Antibody variants against a bacterial DUF2249 protein

The target was a bacterial protein containing a DUF2249 domain. Its site combined a largely hydrophobic helical surface, acidic at one edge, with loops bearing both positive and negative charges.

Target sequence: MSVPEQGPAARERLLDVNDLEPPEPMERALDALEQLPPGHYLRMLLHREPYLLYPLLDEDGFRFETRPGRRALFEILIWRVGDEDAERAVLASP

Starting antibody Fv: VH: QVQLQESGPGLVKPSQTLSLTCSFSGFSATNKGNAVGWIRQPSGKGLEWLAHIYMRGTEVYNPSLKSRLTISKDTSKNQVSLKITSVTAADTAVYFCARIIVTTERFASWGQGTLVTVSS VL: DIQMTQSTSSLSASVGDRVTITCRASQSISGGLNWYQQKPGKAVKLLIYWASKLESGVPSRFSGSGSGTDYTLTISSLQQEDFATYFCQQTNSVPFTFGQGTKLEIK

Structure prediction before any mutation:
């Protein structure tokens, strides 16, 4: 019997770095992604788009979607390439 | 200690391809927190970022020049190269390479630059 | 593209002076601003990153401040070796862009 699917919030890991200065936002994002469980995605809250992070995400096998945020100017949803459970949760999330 | 050194042809004729090499030491050619970039400065003018390459190989280009630029790396030699095709007199400049520390978004160490003149 | 404007192309000053160099971005860069020093024939030297953080090995007479679109570099007591050209650079968006430079000359 498979474990029932949870809603997108149950698969979300929140990283609020909106009030932090370099190197903290990127270092904390990379640390969180190293520890990201299967089936989960990271939601990163920050005040500017992290253009220098994006190539690192691609290199490390992550996909991302940048959205305008409610709690910060930007919210970046990040998940492992090939993680179908995480991807479905991202697509279902607000 | 971090060191970067540019080498280039000195003189290139119009319409030819300009090739530059940056040899570096003092930081890991495989550390994902490093990138190496190319910046140029025409005589008496400001600095223009051209491209950079992450140590795992991802390339980022100045969109205004992207069609003429190719950046590449040779990890075994600690080298990063830049090619600029179809050069004109507007490409005459001092060319610098620099180490970029990605987590703090800074061009932390630069070479001394190499002058390239495009002339017949 | 974000344009970086250094409205003063050259400044004359004496050893011991307090000097302020300004830089304005065409839109907010959220603190993603660096300051560099350039002398002819020499490697460009990073002084300040993220608007106000001092690079290791840079003398404490250099400081940076600002937010949004307006940023300043301050040299609190000018030394002989500080006569150079100073550039700002934004790293908020690609393409990374530089100001045109401010040349600091001996009065």

The helices presented M26, Y51, L52, P55 and L56 beside the acidic E59 and D60, and the loops presented E21, P22, H47 and R48. Binder residues are marked HC (heavy chain) or LC (light chain), target residues have no prefix, and numbering is sequential along each chain. All structures and binding outcomes here were computed predictions, not measurements.

The first trial combined HC T58V and HC V102I. The threonine had rested on P55 and hydrogen-bonded to E59, while the valine had touched M26 and L52. The pair appeared to impair predicted binding. HC V58 still packed but made no hydrogen bonds to E59, HC I102 lost L52, and the salt bridge from HC K32 to D60 disappeared. Losing the hydroxyl plausibly contributed, though neither mutation was tested alone.

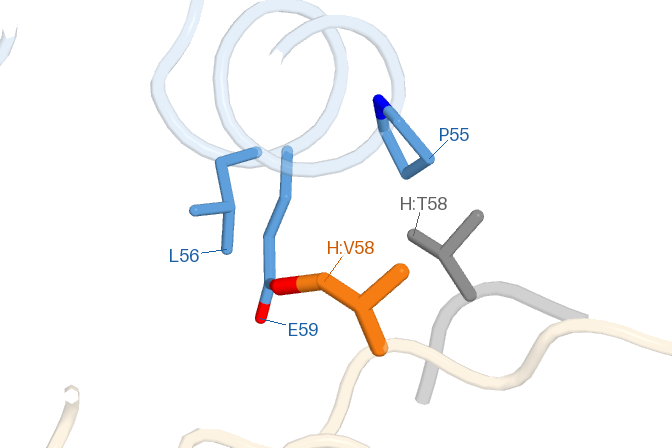
HC T58V beside P55, L56 and E59, with the old side chain gray, the new one orange and target residues blue. Only one of the repeated predictions is pictured each time, with dashes for its possible hydrogen bonds; the text follows the consensus of the predictions, so the two can differ.

The second trial, again from the start, paired HC V102S with LC N92S, replacing the valine on M26 and L52 and an asparagine hydrogen-bonded to R48. Predicted binding was severely impaired. The model could not place the binder reliably, so no new contacts could be read. Serine may have been too polar for the hydrophobic patch, too short to reach R48, or both.

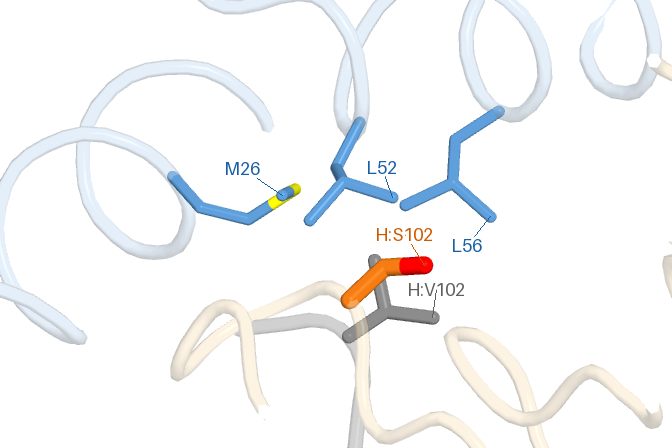
HC V102S beside M26, L52 and L56.

Next came HC K32L and HC T58Y. The lysine had lain against L56 and paired with D60, and the threonine had bonded to E59. Given these mutations, the binder was expected to bind far worse. No dependable complex emerged. Leucine cannot form a salt bridge and tyrosine holds its hydroxyl much farther out, so the acidic edge may have lost its partners.

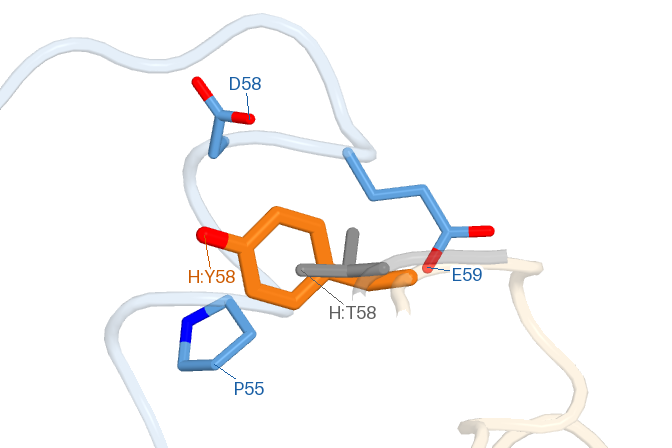
HC T58Y beside P55, D58 and E59.

The fourth trial made HC T103L and LC W50S, where threonine had touched M26 and tryptophan had covered E21, P22 and R48. According to the model, the pair likely diminished binding greatly. The binder's placement became uncertain. Serine probably could not replace the broad ring, although crowding by the larger leucine was also possible.

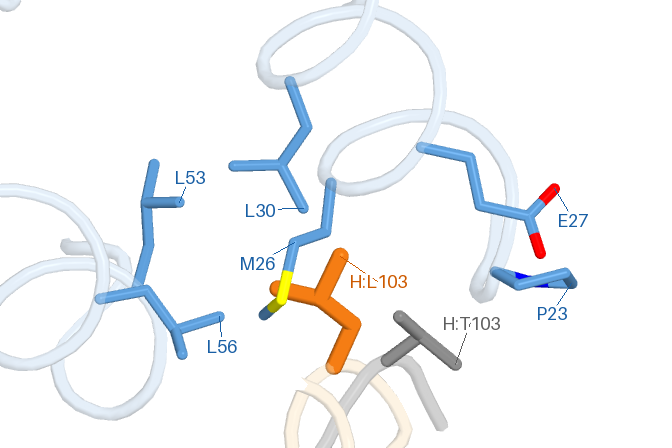
HC T103L, laid onto the earlier design's pose, near P23, M26, E27 and L30.

HC Y54R and HC T104I followed. The tyrosine had hydrogen-bonded to the backbone of L52 and lain over P55 and L56, and the threonine had touched P23. Predicted affinity fell far below that of the best design so far. Without a trustworthy structure the cause stayed open: a charge beside hydrophobic residues and extra bulk at P23 were both candidates.

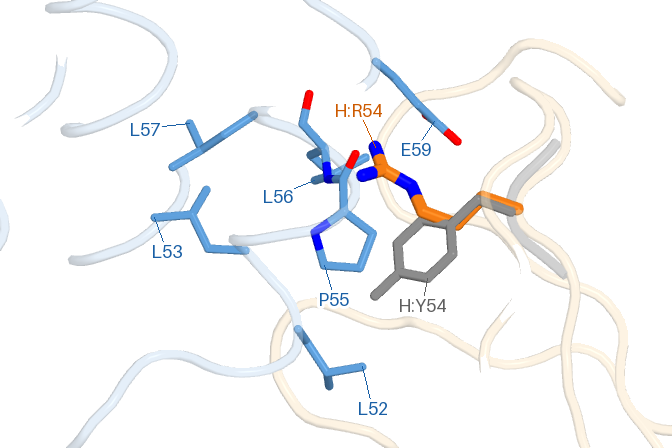
HC Y54R, laid onto the earlier design's pose, near L52, P55, L56 and E59.

The sixth trial joined HC E105I to LC S93D. The glutamate had formed a salt bridge with R48 and touched L52, whereas the serine had only grazed Y51. These mutations appeared to impair modelled binding severely, and no reliable arrangement was found. Isoleucine removed a countercharge for R48, which an aspartate elsewhere presumably could not replace.

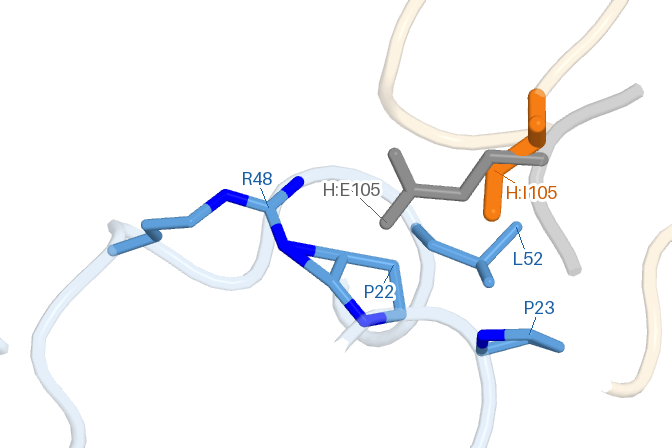
HC E105I beside P22, P23, R48 and L52.

The seventh trial introduced HC T58I and HC T103V, at threonines that had bonded to E59 and touched M26, respectively. Computed binding was greatly impaired, and the complex was too uncertain to interpret. Both mutations kept a branched side chain while removing a hydroxyl. Only the hydroxyl at HC 58 had an evident target partner, making its loss the likelier cause.

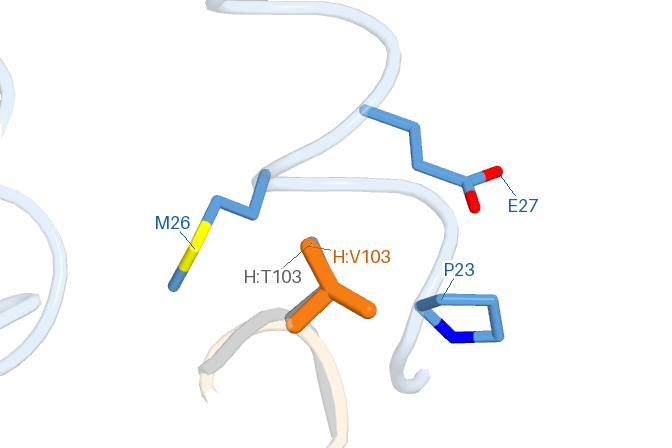
HC T103V beside P23, M26 and E27.

HC E105D and LC S30G then altered the glutamate paired with R48 and a serine resting against the same arginine. With these mutations, the binder was expected to bind worse. HC D105 kept the salt bridge and the L52 contact, LC G30 made a backbone hydrogen bond to H47, and packing increased at P22 and H47. However, HC V102 lost M26. The shorter acid may have drawn the binder toward the loops at the expense of helical packing.

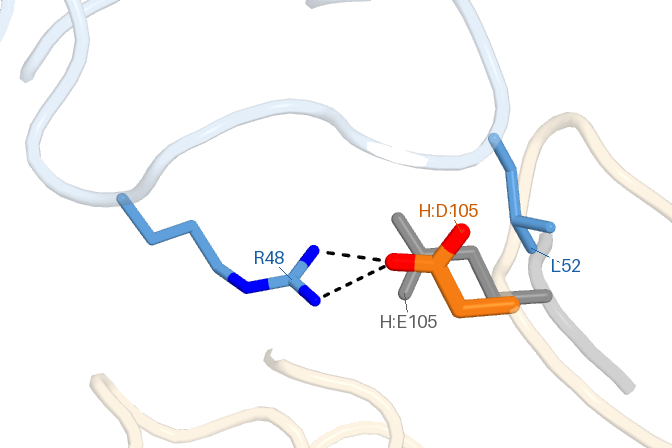
HC E105D beside R48 and L52.

The ninth trial, still from the start, made HC T58S alone, at the threonine that touched P55 and bonded to E59. The model indicated that this likely enhanced binding, and the variant became the best design so far. Serine kept the hydrogen bonds and packing with E59 but no longer pressed on P55. Taken with the valine, isoleucine and tyrosine variants, this suggested that the position suited a short hydroxyl side chain with little bulk.

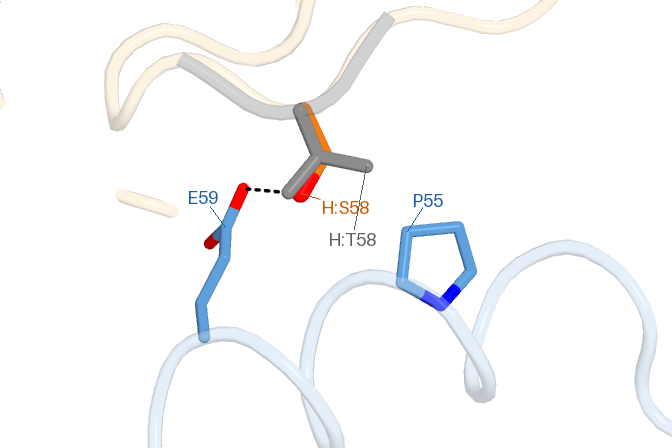
HC T58S beside P55 and E59.

On that background, LC S93Y replaced a serine that now rested against Y51. Predicted affinity stayed about level, and the mutation was not kept. The new tyrosine only brushed Y51, while LC N92 gained packing on R48 and LC T91 lost its backbone hydrogen bond there. The larger ring apparently found little useful surface.

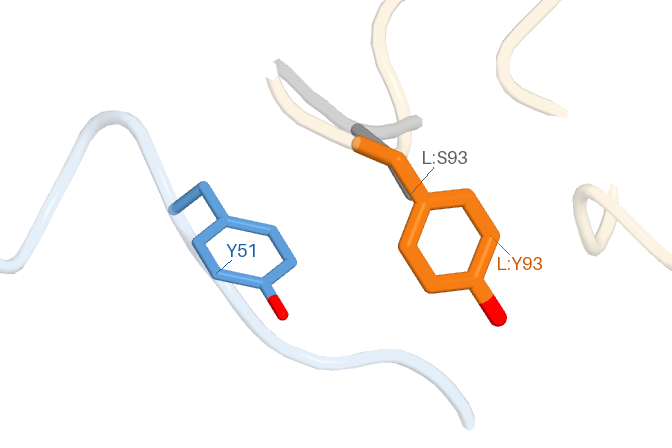
LC S93Y beside Y51.

The eleventh trial combined HC V102L, at the valine on M26 and L52, with LC S30V, at the serine on R48. The pair appeared to improve predicted binding, and both were carried forward. HC L102 kept the old contacts and reached L56, which HC K32 ceased to touch, while LC V30 lay against both H47 and R48. Leucine's reach and shape may have suited the hydrophobic patch better than valine, isoleucine or serine, but the gain could have come from either chain.

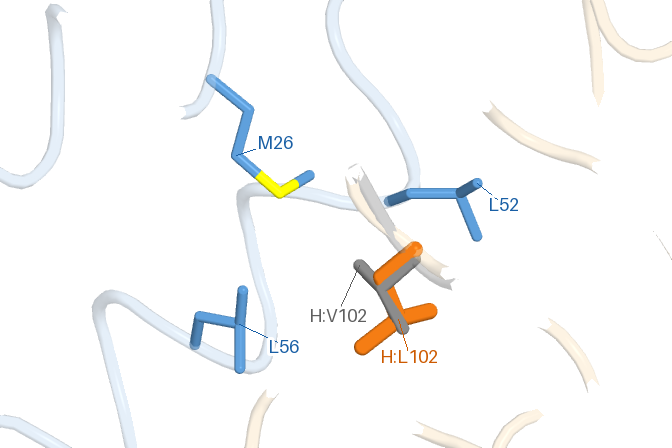
HC V102L beside M26, L52 and L56.

The twelfth trial made HC G33L and HC R56G. The glycine had made no steady target contact, whereas the arginine had lain along E59 and formed a salt bridge with D60. Modelled binding was improved, and this became the best design so far. HC L33 lightly touched M26, L30 and L56, and HC G56 only grazed E59. HC S58 gained a hydrogen bond to the backbone of P55, while HC L102 lost L52 and LC K53 lost packing on E21. Removing the arginine may have let its loop settle closer, or the leucine may have extended the hydrophobic cover; the trial did not separate these effects.

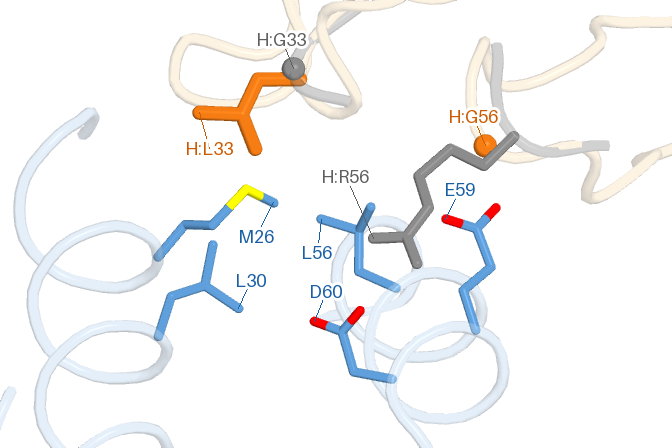
HC R56G and HC G33L with M26, L30, L56, E59 and D60.

HC Y54D and LC V94P were tried on that design. The tyrosine had bonded to the L52 backbone and touched P55, L56 and E59, and the valine had lacked a lasting contact. So altered, the binder was expected to bind about the same, and neither mutation was kept. HC D54 gave up the ring's contacts and sat near the like charge of E59, while LC P94 met Y51. The proline may have offset a loss, but the contacts did not readily explain the tie.

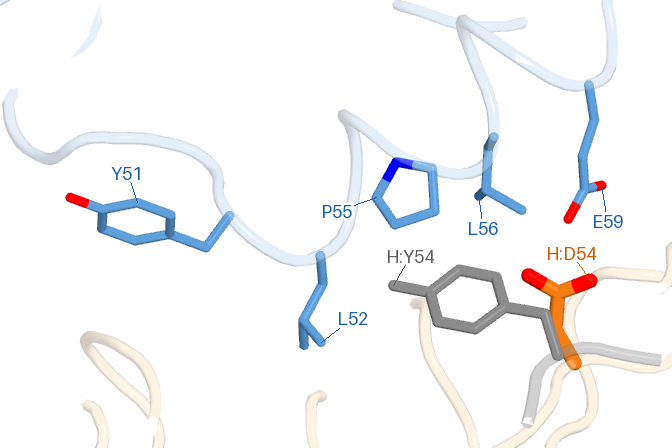
HC Y54D beside Y51, L52, P55, L56 and E59.

The fourteenth trial paired HC Y54F, at the same tyrosine, with HC T104M, at the threonine on P23. By the model's account, this likely diminished binding, and the pair was set aside. HC F54 lay against L52, P55 and L56 without the backbone hydrogen bond, and HC M104 touched P22 as well as P23. The missing hydroxyl may have mattered, yet the aspartate variant had lost that bond without a net penalty. Bulk at HC 104, shared with the earlier isoleucine variant, was another plausible cause.

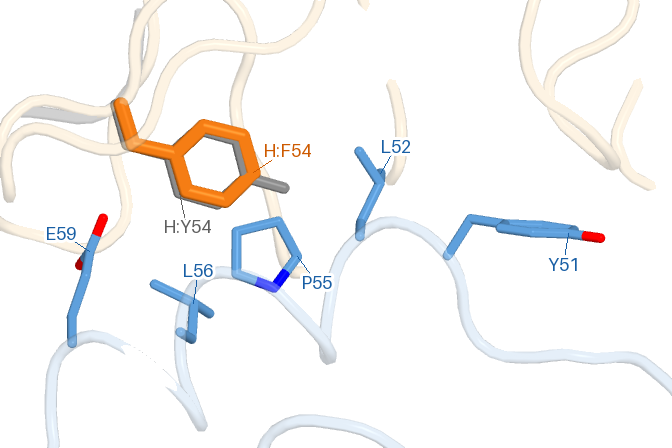
HC Y54F beside Y51, L52, P55, L56 and E59.

The fifteenth trial made LC W50F alone, at the tryptophan covering E21, P22 and R48. Predicted affinity was roughly retained, and the tryptophan stayed. Phenylalanine touched the same residues, suggesting that a smaller aromatic face was enough.

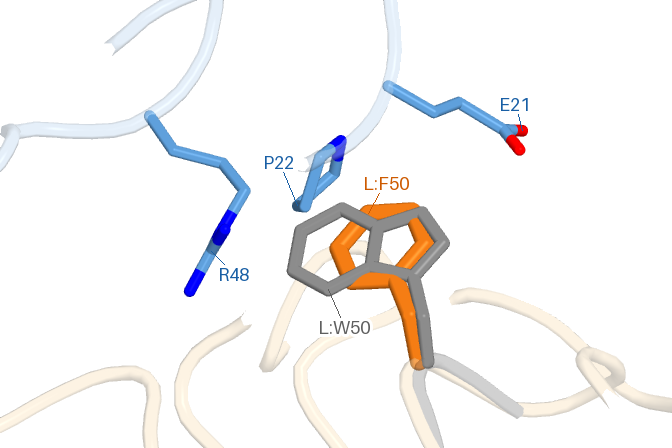
LC W50F beside E21, P22 and R48.

The best design overall came from the twelfth trial and was predicted to bind far better than the start. It carried HC G33L, HC R56G, HC T58S, HC V102L and LC S30V.

Final sequence: VH: QVQLQESGPGLVKPSQTLSLTCSFSGFSATNKLNAVGWIRQPSGKGLEWLAHIYMGGSEVYNPSLKSRLTISKDTSKNQVSLKITSVTAADTAVYFCARIILTTERFASWGQGTLVTVSS VL: DIQMTQSTSSLSASVGDRVTITCRASQSIVGGLNWYQQKPGKAVKLLIYWASKLESGVPSRFSGSGSGTDYTLTISSLQQEDFATYFCQQTNSVPFTFGQGTKLEIK

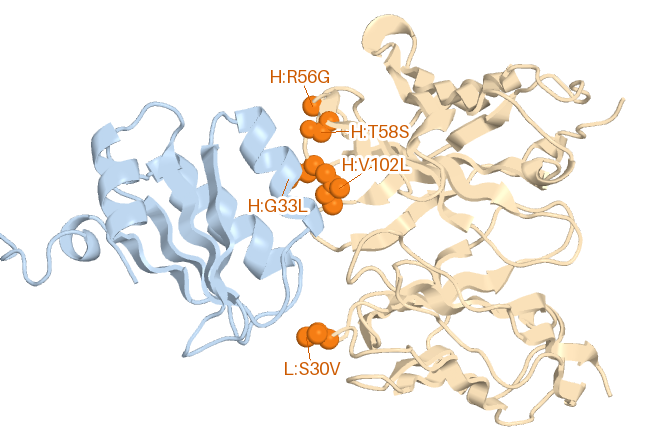
The final complex, with the target pale blue, the binder pale orange and side chains that differ from the start as orange spheres.

The predictions favored hydrophobic cover for the helices, bordered by well-placed polar groups. The clearest preference was for serine at HC 58, hydrogen-bonding to E59 and the backbone of P55. Leucines at HC 102 and HC 33 near M26 and L56, glycine at HC 56 and valine at LC 30 were also favored, though each only as part of a pair. HC Y54 lay across P55 and L56, and threonines at HC 103 and HC 104 met P23. Opposite charges matched HC K32 with D60, LC K53 with E21 and HC E105 with R48. That arginine was further held by hydrogen bonds with LC T91 and LC N92 and by an aromatic ring at LC 50, either tryptophan or phenylalanine.

The changes to avoid, all inferred from paired mutations, were hydrophobic or bulky residues at HC 58, serine or isoleucine at HC 102, more hydrophobic replacements at HC 103 and HC 104, loss of charge at HC 32 or HC 105, a shorter acid at HC 105, and loss of the ring at LC 50.